# Designing a minibinder for a DUF4375 protein

How does a small protein grip a surface that water already serves well? This site on a DUF4375 domain-containing protein from Actinomycetes is rich in aspartate and glutamate, with arginines, tyrosines and nonpolar side chains among them. A binder has to compensate for the water it strips from polar groups while fitting the greasy patches in between.

The target sequence: MPKPVDLSSPASRREALRMVDVGDPRPHHAMLRDIFDHERAWREGPDSGESDEYEQIYVTAFLLFLIGDPADSCRLYGAKFRTGDMDLGVGFDAQAIFGAGRHETLRWLAENGYTDECAHLSEWLLHAEDPRIEDWARQVRDYFYSPDGVLLLDQL

The starting design, a minibinder of 91 residues: KNTSRFLFIMEIDKDLSEEEKEKEKEKQAKKNLKKVKDYIKMKMRENGISDDDINDDSDDKAYDITVKPEVVTTPGGNVNVVTEIKAKLKN

Structure prediction before any mutation:
């Protein structure tokens, strides 16, 4: 059994993220969801300041993107577009929402009653000036991980 | 929250000259600063500030903004411009 993550501990979250195999993150799906939701709640909270492991939510979003479960599109969408936090509203990359691919993500949202989100993302894709999803994913992987899959960012 | 920190990462051609890398730094700094300023203006509109009162100086009066672009080479040999922007709400 994998060790439980102490979500209140930045060091525990960082160690847990370092143990995830970037080539196969699926065994850690539930943990990654827990870390992501915790990080979002922390950033949106009153004491979020500039300090608490700034990049953990982005690493975690990328790992959820790699898993590619379209059900995660809702949580990723919320962090980008339904947050009061300026850091997330500007800095969270909408490409992370599309881990299952553009078509499957939009189909899943529409079929599960998220029609406003589906319409919004369809519009976003038409006007995106940001890197294409595949280019974005390569850039993020190269930023966070060595070629050998070692997580690079100590301040996580 | 008084301080917001943004990190923007853009991969650039690793074979660029140092002069071309400096041009890419300036380009990314301007592009990313515009994203931050556009977001601030959007929040001003949401708070009821009219379009007539929103101008290029409005975010400067509300925030101290610093922009620090840097060229960074990854262990894999890829080259990025990493732009750090901090926006601190004025007292």
């Amino acid at each position: 059994m994998p060790k439980p993550v102490d979500l209140s501990s930045p060091a525990s979250r960082r160690e847990a993220l370092r143990m995830v195999d970037v080539g196969d993150p699926r065994p850690h799906h539930a943990m990654l969801r827990d870390i992501f939701d915790h990080e979002r709640a922390w950033r949106e909270g009153p004491d979020s300041g500039e300090s608490d492991e700034y990049e953990q939510i982005y690493v975690t979003a990328f790992l959820l993107f790699l898993i590619g479960d379209p059900a995660d599109s809702c949580r990723l969408y919320g962090a980008k577009f339904r947050t009061g936090d300026m850091d997330l509203g500007v800095g969270f990359d909408a490409q992370a929402i599309f881990g299952a691919g553009r078509h499957e993500t939009l189909r899943w949202l529409a079929e599960n009653g998220y029609t406003d989100e589906c319409a919004h993302l369809s519009e976003w894709l038409l006007h995106a000036e940001d890197p294409r999803i595949e280019d974005w994913a390569r850039q993020v992987r190269d930023y966070f991980y060595s070629p050998d899959g070692v997580l690079l960012l100590d301040q996580l | 929250k008084n301080t917001s920190r943004f990190l923007f990462i853009m991969e650039i051609d690793k074979d660029l000259s140092e002069e071309e890398k400096e041009k890419e730094k300036e380009k990314q700094a301007k592009k990313n600063l515009k994203k931050v300023k556009d977001y601030i203006k959007m929040k001003m509109r949401e708070n009821g500030i009219s379009d007539d009162d929103i101008n290029d100086d409005s975010d400067d009066k509300a925030y101290d903004i610093t922009v620090k672009p840097e060229v960074v080479t990854t262990p894999g040999g890829n080259v990025n411009v990493v732009t750090e922007i901090k926006a601190k709400l004025k007292n």

However believable they look, the structures and binding effects here are computed, not measured. Each trial makes one mutation in the baseline, the best design so far, and only a mutation that improves on it is carried forward.

## 1. F8Q

F8Q is predicted to be very harmful. In the baseline, F8 on the binder's first strand rests against the target's V90, whereas the glutamine variant cannot be placed reliably on the target. A polar amide is probably a poor substitute for a ring that covers a nonpolar side chain.

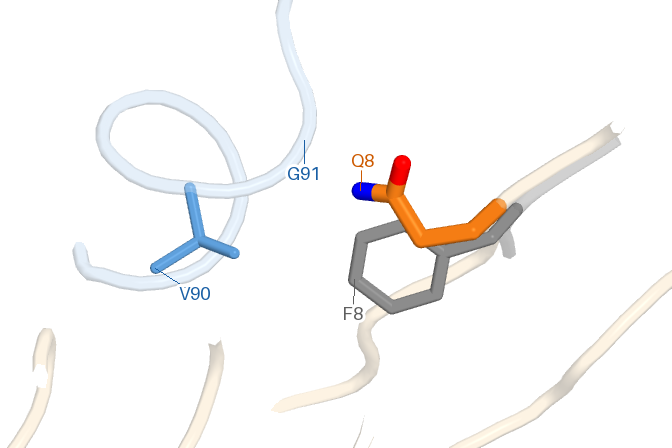
F8Q laid onto the baseline pose near target V90 and G91, with the old side chain gray, the new one orange and target residues blue. Only one of the repeated predictions is pictured each time, with dashes for its possible hydrogen bonds; only those that persist from model to model count as bonds in the text.

## 2. L7M

L7M is predicted to be harmless but brings no gain, so leucine stays. This first-strand residue lies against target Y54 and E55, with a backbone hydrogen bond to Y54. Methionine only grazes target E55 and Y143, yet its similar size and nonpolar character may be enough.

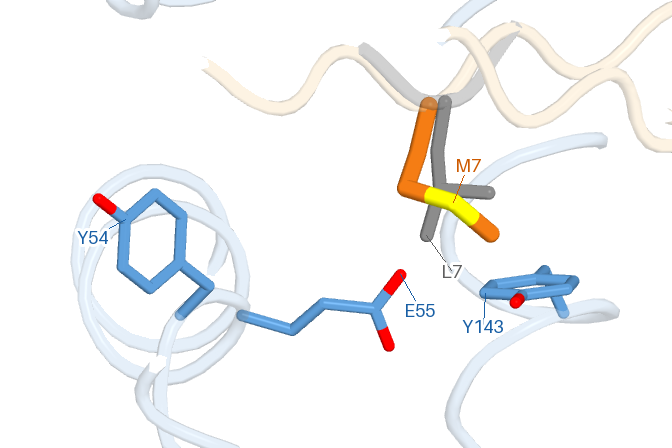
L7M with target Y54, E55 and Y143.

## 3. E11A

E11A is expected to reduce affinity. Farther along the first strand, E11 forms a salt bridge with target R138 and leans on Q139. With alanine, the binder's placement becomes uncertain, perhaps because a methyl group has neither the reach nor the polarity to engage these neighbours.

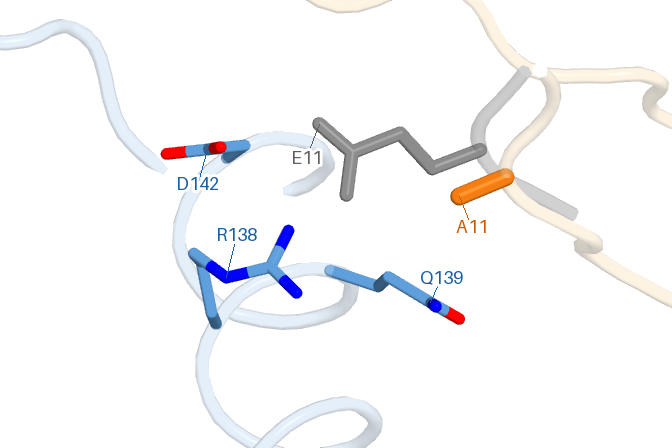
E11A beside target R138, Q139 and D142.

## 4. K86R

Predicted binding is essentially unchanged by K86R, and the mutation is not kept. K86, on the binder's third strand, has no lasting contact with the target, while arginine makes a salt bridge to target D52. The new pairing may only just repay the cost of shedding water and immobilizing a flexible side chain.

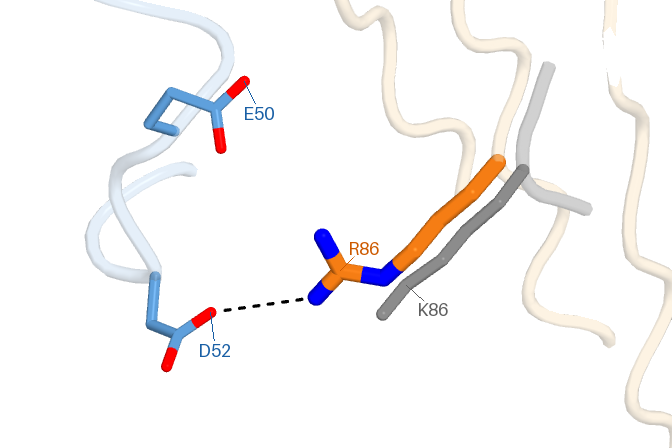
K86R near target E50 and D52.

## 5. K1Y

The K1Y variant is a far poorer predicted binder. From the binder's N-terminal loop, K1 forms salt bridges with target D85 and D87 and a hydrogen bond with S48. No dependable arrangement emerges with tyrosine, which suggests that this acidic spot needs the positive charge of the side chain.

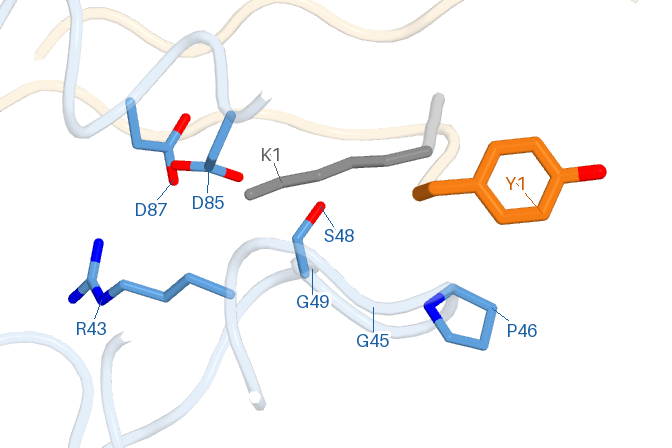
K1Y among target residues including S48, D85 and D87.

## 6. R5F

R5F is predicted to diminish binding. On the first strand, R5 sits against target Y54 and makes backbone hydrogen bonds with Y54 and D87. Phenylalanine touches target G49 and Y54 and keeps the bond to D87, but loses the one to Y54. A ring can supply packing here, though it seems to suit the polar surroundings less well than arginine.

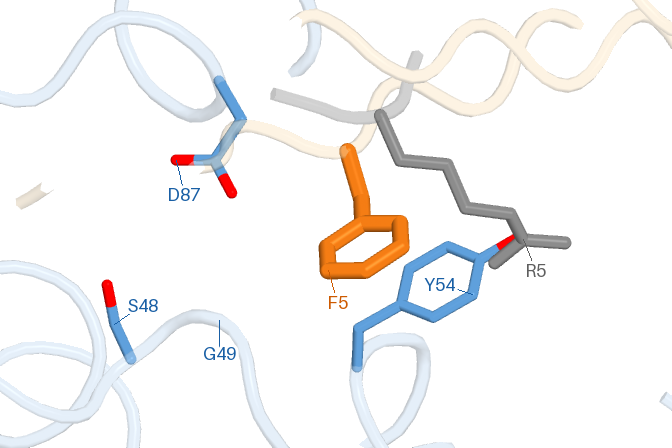
R5F with target S48, G49, Y54 and D87.

## 7. Y39I

A large drop in affinity is expected from Y39I. Y39 reaches from the binder's first helix to cover target M86, G89 and V90, and the isoleucine variant has no convincing docked position. The shorter, branched side chain probably cannot span this patch as a flat ring does, despite being hydrophobic.

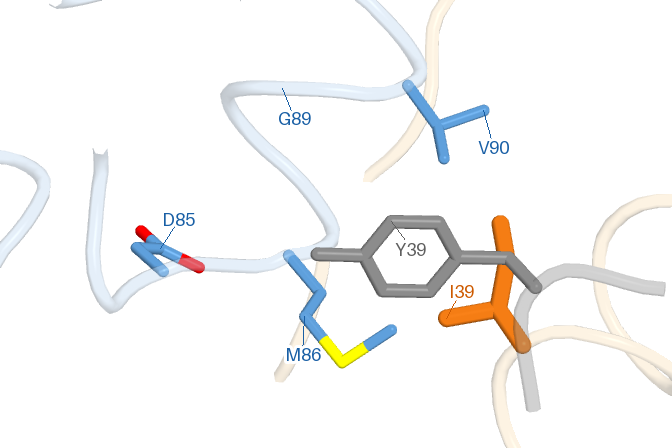
Y39I near target D85, M86, G89 and V90.

## 8. E11K

E11K is far inferior by the score. The baseline's contacts with target R138 and Q139 give way to a complex too uncertain to interpret. Lysine would bring a positive charge close to R138, and that repulsion could explain why it fares worse than alanine.

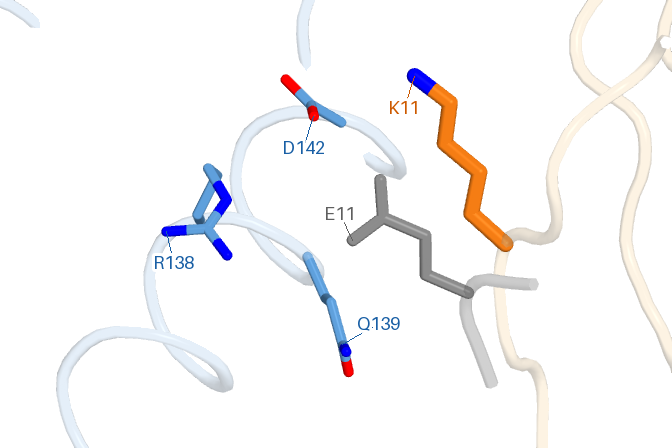
E11K beside target R138, Q139 and D142.

## 9. M10T

M10T is predicted to boost binding and enters the baseline. The first-strand methionine only brushes target P131 and Q139, and threonine makes no persistent contact, so the contacts do not explain the gain. One possibility is that threonine, whose branched side chain favors strand conformations, steadies this part of the binder.

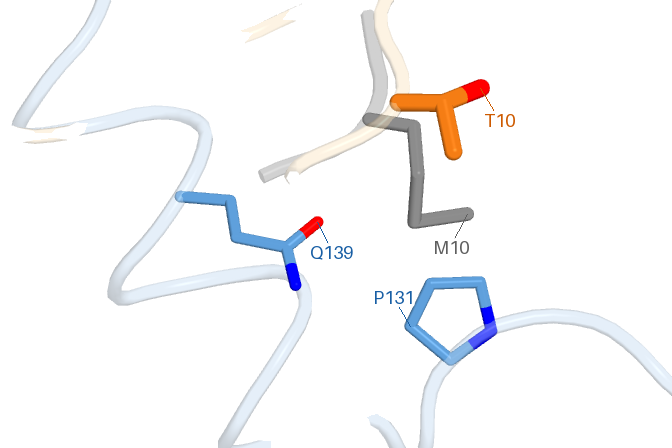
M10T with target P131 and Q139.

## 10. K1I

K1I is predicted to diminish binding sharply. Isoleucine gives up the salt bridges to target D85 and D87, along with hydrogen bonds to S48 and the backbone of R43. Binder S4 also loses its hydrogen bond to target D87, and new packing between binder V82 and target Y143 evidently fails to compensate.

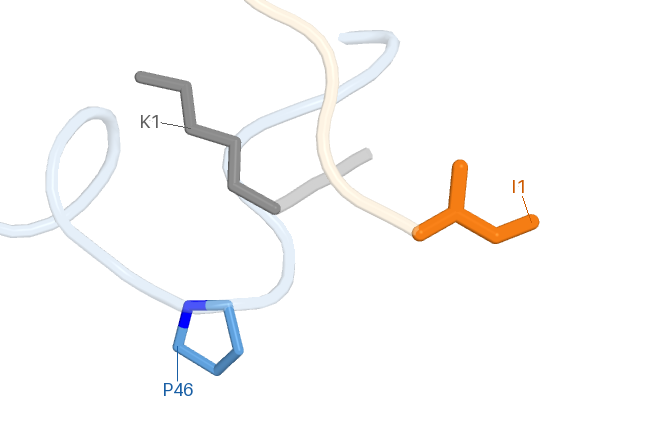
K1I near target P46, with the old binder laid onto the new pose.

## 11. R5L

R5L yields a poorer predicted binder. Leucine preserves the packing on target Y54 and the backbone hydrogen bond to D87, while the binder's neighbouring S4 goes from hydrogen bonding with D87 to simply touching it. As with phenylalanine, nonpolar contact appears to replace only part of what arginine offers.

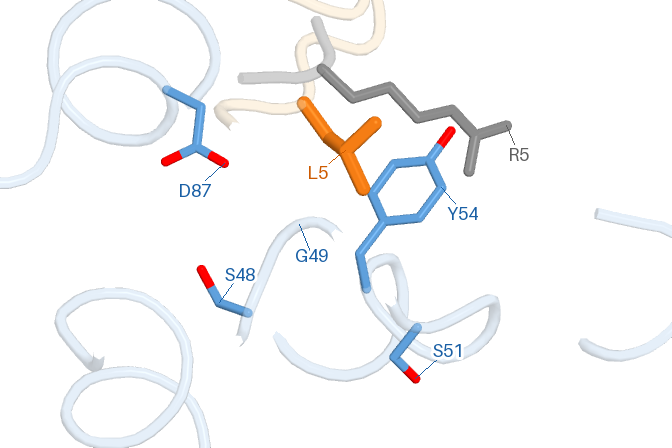
R5L with target S48, G49, S51, Y54 and D87.

## 12. E84R

E84R is expected to enhance affinity, and it joins M10T in the baseline. The third-strand glutamate has no stable partner on the target, but arginine forms a salt bridge with target E55 and a hydrogen bond with Y143. Reversing the charge beside an acidic surface plausibly outweighs the loss of a hydrogen bond between binder T3 and target E50.

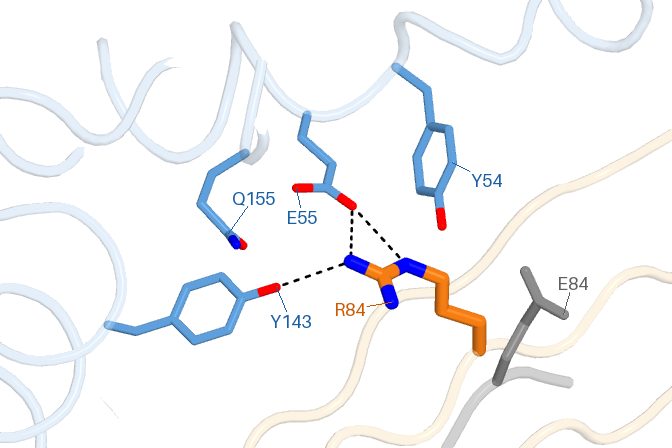
E84R near target Y54, E55, Y143 and Q155.

## 13. R5Y

R5Y is predicted to be strongly harmful. In the current baseline, R5 forms a salt bridge with target D52 and hydrogen bonds to the backbone of G49 and S51. Tyrosine forfeits these, although it lies against target E50 and Y54 and retains the backbone bond to D87. All three replacements point toward a preference for a flexible, positively charged hydrogen bond donor.

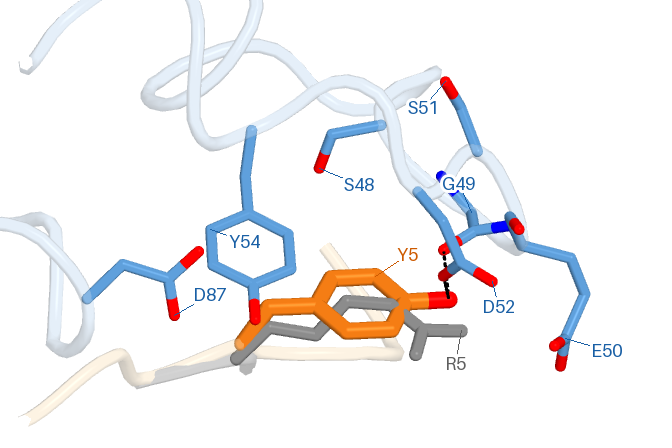
R5Y among target residues including G49, E50, S51, D52 and Y54.

## 14. G76S

G76S is neutral by the score, so glycine remains. In its binder loop, G76 skims target D142 and P147. Serine adds a hydrogen bond to D142, and binder R84 gains one to target Y54, but these may be worth little more than the bonds to water they replace.

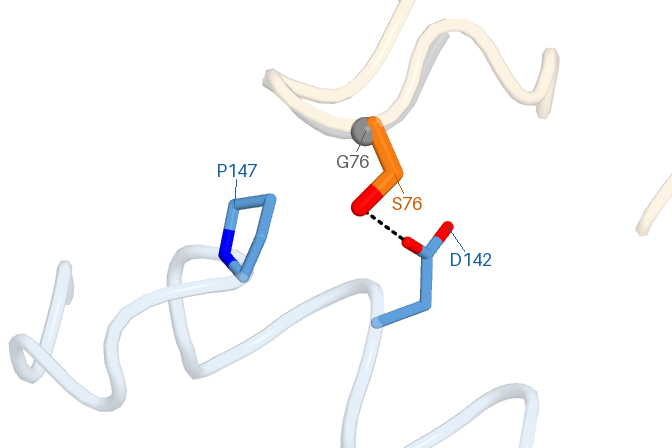
G76S beside target D142 and P147.

## 15. N80Q

N80Q is predicted to be helpful and is carried forward. On the third strand, asparagine makes only glancing contact with target D142 and Y143. Glutamine forms a hydrogen bond to the backbone of target Q139, probably because its extra methylene brings the same amide group within reach.

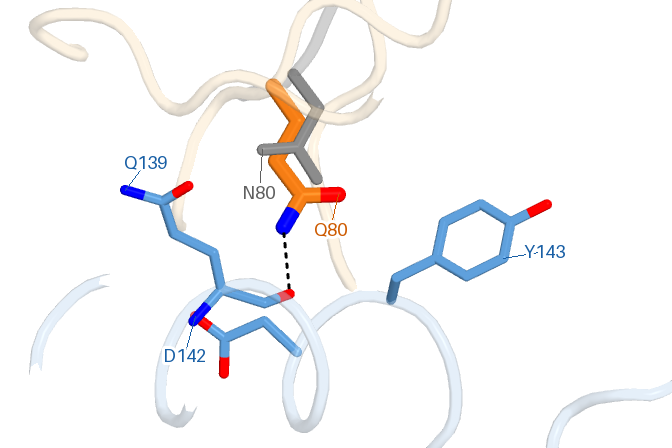
N80Q with target Q139, D142 and Y143.

## 16. L7S

With L7S, the design is a much poorer predicted binder. L7 now nestles against target E55, Y58 and Y143. In the variant the binder docks differently, and serine makes backbone hydrogen bonds with target R43 and S48. Since methionine is tolerated, nonpolar bulk seems to be what holds this position in place.

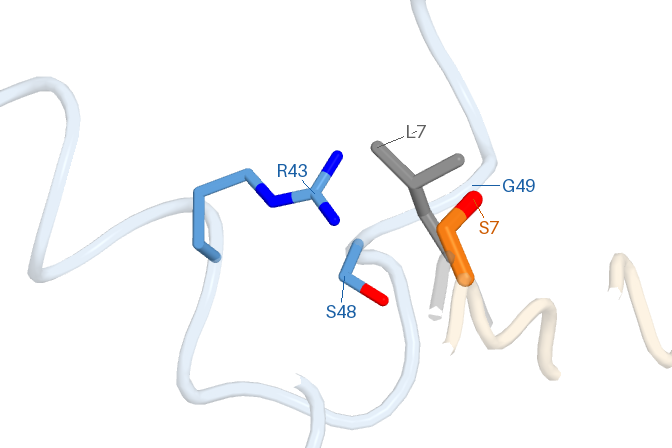
L7S near target R43, S48 and G49, with the old binder laid onto the new pose.

## 17. K1N

K1N is expected to reduce affinity greatly. Asparagine still hydrogen bonds to target S48, but the salt bridges to D85 and D87 disappear, as does the packing of binder T3 on target G49. Aromatic, aliphatic and neutral polar replacements all fare badly, making charge the likeliest missing ingredient.

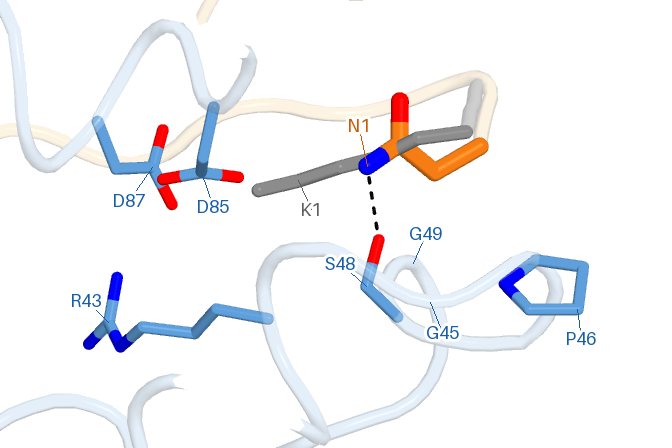
K1N among target residues including R43, S48, D85 and D87.

## 18. E11Q

E11Q is predicted to be harmless, with no advantage that would change the baseline. Glutamine loses the salt bridge to target R138, but stays against Q139 and adds a backbone hydrogen bond with it. It also removes a negative charge near target D142, so the gains and losses may cancel.

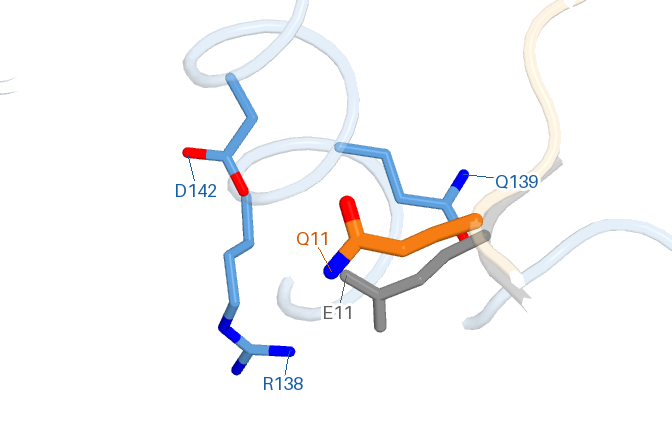
E11Q beside target R138, Q139 and D142.

## The best design

The best design combines M10T, E84R and N80Q, and is a far better predicted binder than the starting design.

Its sequence: KNTSRFLFITEIDKDLSEEEKEKEKEKQAKKNLKKVKDYIKMKMRENGISDDDINDDSDDKAYDITVKPEVVTTPGGNVQVVTRIKAKLKN

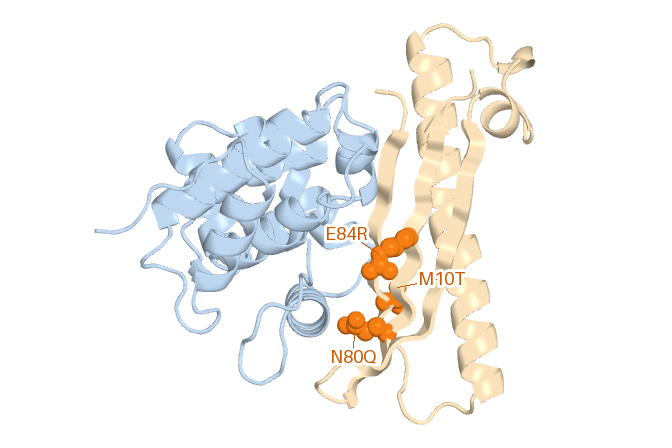
The final complex, with the target pale blue, the binder pale orange and the side chains changed by M10T, N80Q and E84R as orange spheres.

## What this target wants from a binder

The predictions favor nonpolar cover for two patches. Binder F8 and Y39 set aromatic rings on the patch formed by target M86, G89 and V90, alongside binder F6, I40 and Y63, which are untested here. Near target Y58 and Y143, binder position 7 calls for a sizeable hydrophobic side chain such as leucine or methionine.

Around these patches, the predictions favor well-placed positive charges: binder K1 at target D85 and D87, binder R5 by the target's G49 to Y54 stretch, and binder R84 at target E55. Near target Q139, longer polar side chains do well, with glutamine at binder position 80 and either glutamate or glutamine at 11. Threonine is preferred to methionine at position 10, possibly for the sake of the strand itself.

The binder changes to avoid, by these predictions, are removing the charge at 1 or 5, trading away the rings at 8 or 39, putting a small polar residue at 7, and placing alanine or a positive charge at 11. An added salt bridge or hydrogen bond does not by itself ensure better predicted binding, as K86R and G76S show.